# Substitutions in a nanobody against glutamyl-tRNA amidotransferase

An arginine on a target helix offers a binder two kinds of chemistry: a charged tip that donates hydrogen bonds and a hydrocarbon stem to pack against. One such arginine lies beside a nonpolar patch on glutamyl-tRNA amidotransferase from Burkholderia ubonensis, the target of this nanobody. All structures and binding outcomes here are computed, and none has been tested experimentally.

Target, possibly a single domain: MTTLIERIRQDALAARKARETEKGTFLITLLAEAAKVGKDDGNRESTDAEVTAVIKKFIKNTDETLRALGDKAPESRARLEAELAILQAYLPRQATEDEVRASVARYVAELLERNPKQMGVVMGKLNAEFDGNFDKGLASKLVKEALAG

Starting nanobody: QVQLQESGGGLVQPGGSLRLSCAASGRTSDSDAMGWFRQAPGKGREFVASIIEGIGLIDYTDSVKGRFTISRDNAKNTMYLQMNNLKPEDTATYYCARDTKRDYNLRDGRSLHWGQGTQVTVSS

Computed backbone of the complex, before any changes:
């Protein structure tokens, strides 16, 4: 079974062999940060969850940089957009708005009592179902609306 | 300033084995990219193998895969190249290299700090 960090290692090697220097350098930079997590915590391999967290941090930073650039520096914009696409390919599929709505409706209908403390219960069930791969702000809004009724 | 010293070259018959060593003086990091290059008579310097031990990344040129093994002993500050099943076309001066700028461009040979080289000759 191939770990996420090993997938990234193989992609970095493939990029270098294909002479995709920018992609290769970017993936090596990502590997350095991803490997550091486990290395700093007992000199072990980083877990898929830890590597995923690093990827999400890179995505957040890239999105912030793209927003700051606006229409400026079109070559830098294109590079960052390519890097963003590379990062997103490593993440699991995100639940759609429709999937989240359907699950929220189901979990709220399963409750014996509707009260504000049930927000955490429903959010916990969503997290277990989707393994955290959903828009938590959207989900929170939908749960709040459903509990109000 | 890092100084690199290669050793272990020599004359060997086809099918034979050699182990090259590259001793680095001064402090090094397991995040530094290190590697081996070779230059055959009348040819340019070409990439053979590289290692970035801190991230577990090892790379080989296709012609040596399955025959050569790169490794690093951090305690001895030494990198090795185990060369098995040697062929006449492996004849070359072998150079140890270190990427001290962390741009990770080992395959193209740019921005590297080089050793002096050690001769490997594979001939009957």

Numbering is sequential along each chain, without an antibody scheme. The arginine is target R9, which forms a hydrogen bond with the backbone of binder I55 in CDR2. Each mutant is made from the reference, the best nanobody so far.

## L57R and N105D

With L57R and N105D, predicted binding drops. In the reference, L57 of CDR2 packs against target R9, L13 and I28, while N105 of CDR3 only grazes target T21. The mutant cannot be placed confidently. A positive charge may suit that largely nonpolar patch poorly, but the two effects are not separated.

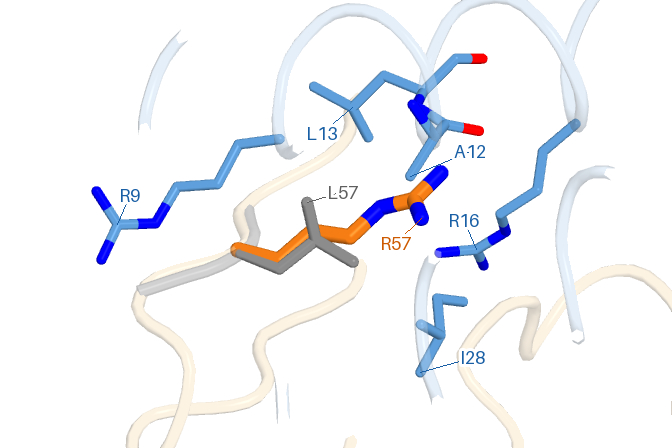
L57R, overlaid on the reference pose near target R9, L13 and I28, with the old side chain gray, the new one orange and target residues blue. In every panel, a dashed line is a polar contact in that particular model; some don't hold up in repeat predictions, and the text doesn't count them.

## S50H

In this binder, S50H is predicted to reduce binding. S50 of CDR2 lies at the edge of contact with target R16, and the mutant has no reliable pose. The histidine ring may be too bulky where serine fits.

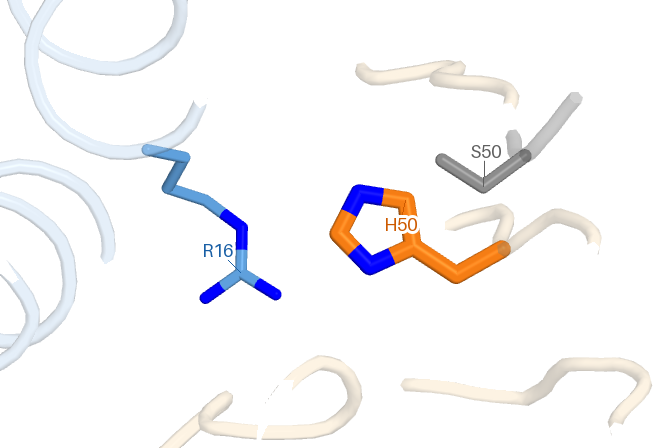
S50H beside target R16.

## L106F

The L106F mutant is expected to bind more strongly than the reference. L106 of CDR3 just brushes target R16, and phenylalanine makes no persistent target contact, so the contacts do not explain the gain. L106F is carried forward.

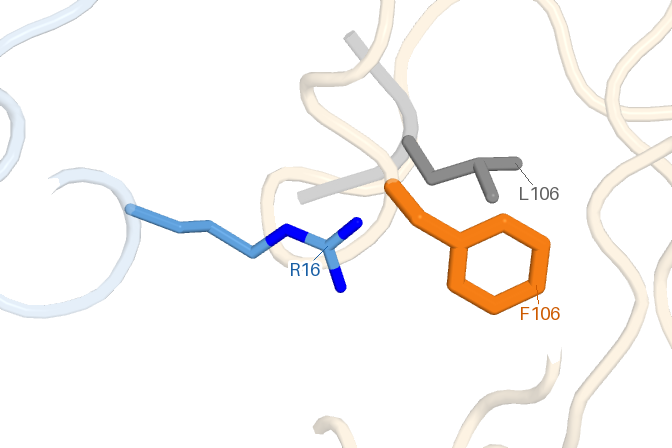
L106F beside target R16.

## D30W, I55W and I58Y

The model suggests that D30W, I55W and I58Y together greatly hinder recognition. D30 of CDR1 forms a salt bridge with target K39, I55 packs against target L31 and A32, and I58 skims target L13. No dependable pose emerges. Losing the charge pair or crowding the helix with aromatic rings could each contribute.

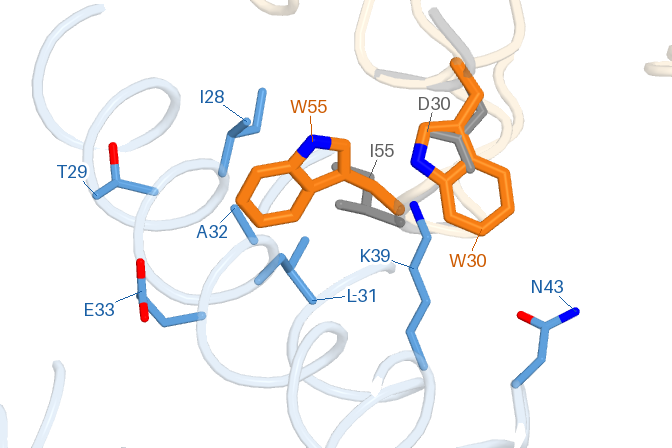
I55W and D30W, overlaid on the reference pose near target L31, A32 and K39.

## L57I

The complex bearing L57I is predicted to be far looser. Leucine's packing against target R9, L13 and I28 gives way to an uncertain pose. Isoleucine has the same size and similar hydrophobicity but branches nearer the backbone, so shape appears to matter here.

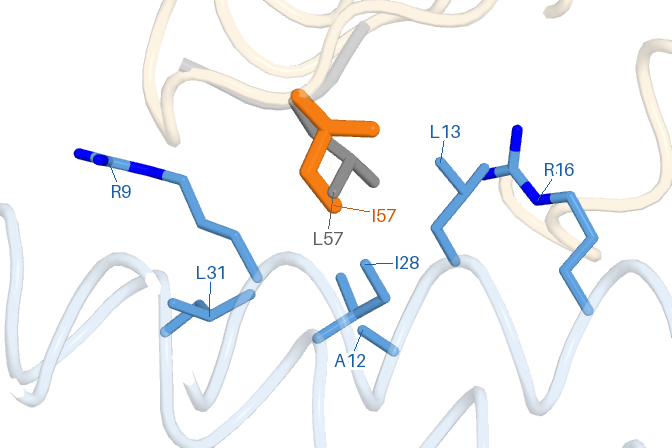
L57I among target R9, L13, I28 and L31.

## L57V and D103L

With L57V and D103L in place, the nanobody is expected to bind much worse. Valine shortens the side chain facing target R9, L13 and I28, while D103 of CDR3 has only a glancing contact with target T25 to lose. The pose is again unresolved. Position 57 is the likelier cause, though it is not isolated.

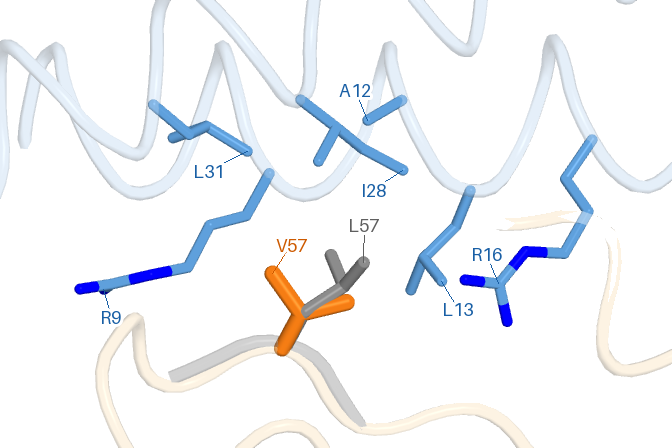
L57V, overlaid on the reference pose near target R9, L13 and I28.

## G56R and D103E

With G56R and D103E, modeled binding rises sharply. R56 in CDR2 retains glycine's backbone hydrogen bond to target R9 and adds a salt bridge to target E45, on a loop. That pairing plausibly outweighs the nearby positive charge of R9. E103, like the aspartate, scarcely meets target T25. The credit cannot be divided, and both substitutions enter the reference.

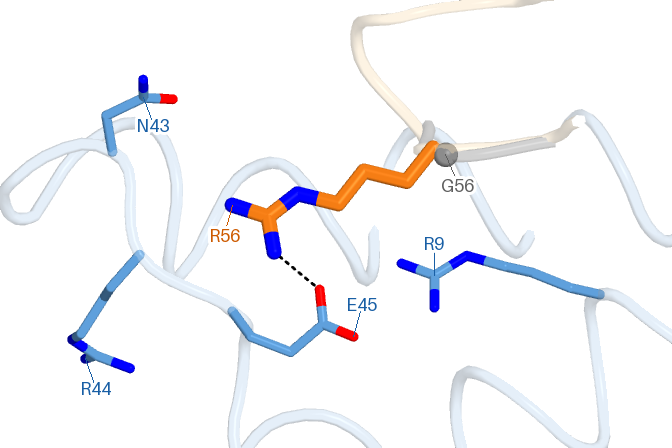
G56R with target R9, N43, R44 and E45.

## L57A and N105G

Together, L57A and N105G greatly reduce predicted binding. Alanine removes most of the side chain that packs against target R9, L13 and I28. Glycine replaces an asparagine in faint contact with target T21 and T25, and may loosen CDR3. Without a trustworthy pose, either explanation remains an inference.

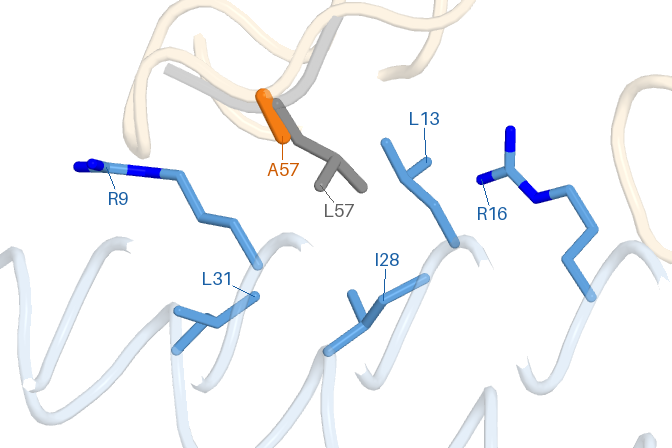
L57A, overlaid on the reference pose near target R9, L13 and I28.

## D30E, S50H and Y104R

The mutant with D30E, S50H and Y104R is computed to bind far less strongly. In the reference, D30 pairs with target K39, S50 now hydrogen-bonds to target R16, and Y104 of CDR3 rests on target I28. The mutant's placement is uncertain. S50H has already fared poorly alone, so this result says little about the other two.

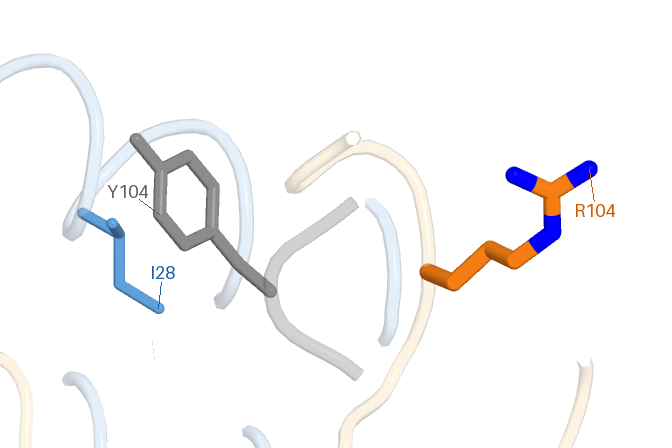
Y104R, overlaid on the reference pose near target I28.

## L57I and Y104N

Modeling suggests that L57I with Y104N severely hinders recognition. I57 packs against target R9 and L31, losing leucine's contacts with target L13 and I28. N104 keeps the contact with I28, adds packing on target R16 and G24, and hydrogen-bonds to R16 and the backbone of target A12. Meanwhile, binder R56 loses its backbone bond to R9. The new bonds apparently cannot make up for a disturbed CDR2.

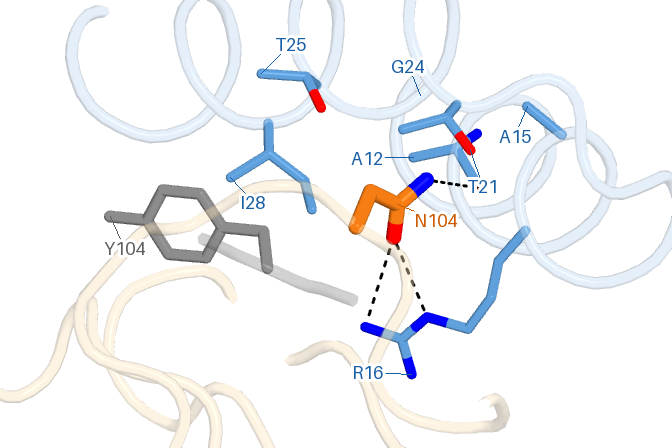
Y104N among target A12, R16, G24 and I28.

## G54V and I58H

The complex bearing G54V and I58H, both in CDR2, is expected to be much looser. G54 lies lightly against target A35 and K39, whereas V54 packs on target L31 and bonds through its backbone to target R9. H58 loses isoleucine's marginal contact with target L13.

The whole pose shifts. Binder R56 gains a salt bridge to target E6 but loses its backbone bond to R9, and binder S50 releases target R16. The new contacts seem to belong to a less favorable arrangement.

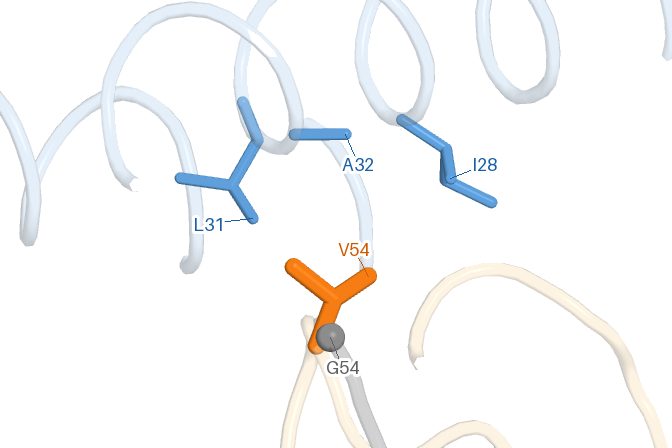
G54V near target I28, L31 and A32, with the old binder overlaid on the new pose.

## D108N

With D108N, the nanobody is predicted to bind worse. D108 of CDR3 forms a salt bridge with target R19, while the similarly sized but neutral asparagine makes no lasting contact. Binder R56 also loses its backbone bond to target R9. This single substitution suggests that the negative charge helps hold the pose.

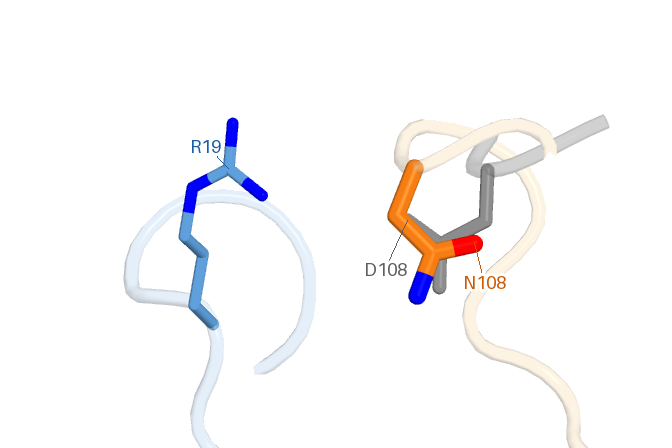
D108N beside target R19.

## G54S, R102P and S111D

With G54S, R102P and S111D, predicted binding rises. S54 packs against target K39, which glycine hardly reaches. In CDR3, P102 makes a backbone hydrogen bond to target R16 where arginine had no stable contact, and position 111 stays without one.

Binder N105 now also packs against R16 and bonds to its backbone, while binder S50 and D59 lose their polar links to it. Target I28 gains contact with binder I55 and loses binder L57. Proline may steady CDR3 in this arrangement, but no substitution is tested alone. All three are kept.

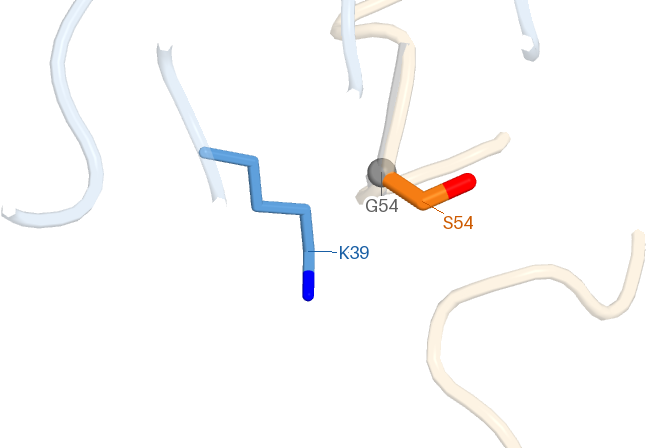
G54S beside target K39.

## R56T, E103T and N105W

In this binder, R56T, E103T and N105W greatly reduce modeled binding. T56 keeps the backbone bond to target R9 but loses arginine's salt bridge to target E45 and its hydrogen bond to the backbone of target N43. T103 gives up glutamate's packing and backbone bond with target T25. W105 leaves target R16 to pack on target R19. Binder S50 and D59 regain their links to R16, apparently too little compensation for these losses.

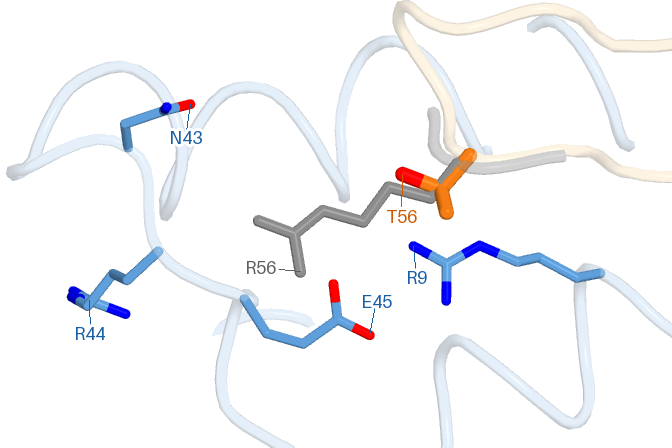
R56T with target R9, N43, R44 and E45.

## S54A, L57R and Y104W

The mutant with S54A, L57R and Y104W is expected to bind far less strongly. In the reference, S54 contacts target K39, L57 packs against target R9 and L13, and the Y104 backbone bonds to target R16. No convincing pose is found. The result fits a preference for leucine at 57 without clearing the other substitutions.

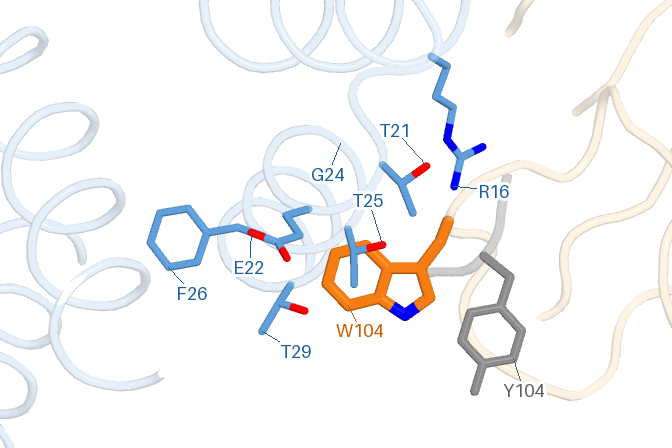
Y104W, overlaid on the reference pose near target R16, G24 and T25.

## R56Y

The model suggests that R56Y strongly hinders recognition. Tyrosine packs against target R9, but arginine's bonds to target R9, N43 and E45 all disappear, and binder I55 loses target A35. As with threonine, the neutral side chain cannot form the salt bridge, which supports a need for length and positive charge here.

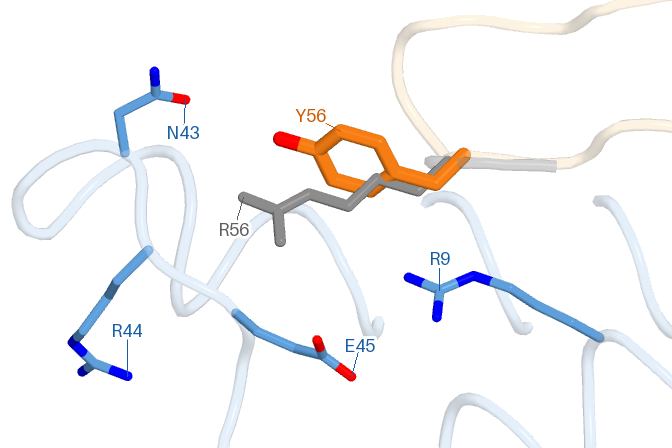
R56Y with target R9, N43, R44 and E45.

## What the predictions favor

The best design carries G54S, G56R, R102P, D103E, L106F and S111D. It has a confidently modeled interface and is predicted to bind far better than the starting nanobody.

Best design: QVQLQESGGGLVQPGGSLRLSCAASGRTSDSDAMGWFRQAPGKGREFVASIIESIRLIDYTDSVKGRFTISRDNAKNTMYLQMNNLKPEDTATYYCARDTKPEYNFRDGRDLHWGQGTQVTVSS

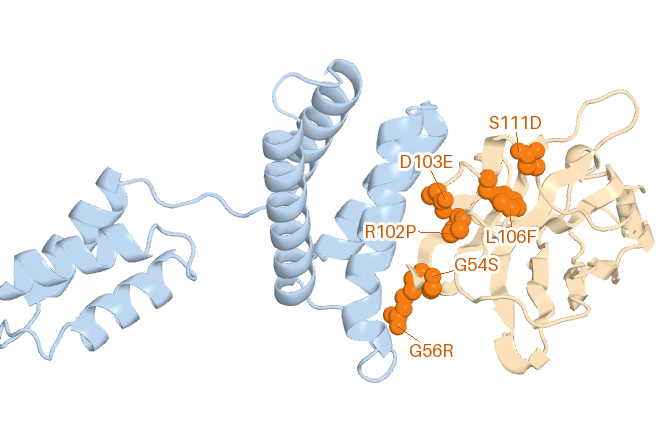
The final complex, with the target pale blue, the nanobody pale orange and side chains that differ from the start as orange spheres.

The predictions favor a closely fitted nonpolar center in CDR2. Binder I55 covers target I28, L31, A32 and A35, while leucine at 57 meets target R9 and L13. Arginine at 56 reaches target N43 and E45, and the backbones of 55 and 56 both bond to R9.

Around this center, acidic binder residues meet basic target residues: D30 with K39, framework D62 with K17, and D108 with R19. Only the last pair is tested in isolation. In CDR3, P102, Y104 and N105 hydrogen-bond to target R16, each bond involving a backbone, and E103 holds target T25. Phenylalanine is favored at 106 for reasons the contacts do not reveal.

The models argue against replacing L57, even with isoleucine, against neutral residues at 56 or 108, and against histidine at 50. Serine at 54 and isoleucine at 55 appear preferable to bulkier residues, although that evidence comes only from combined substitutions.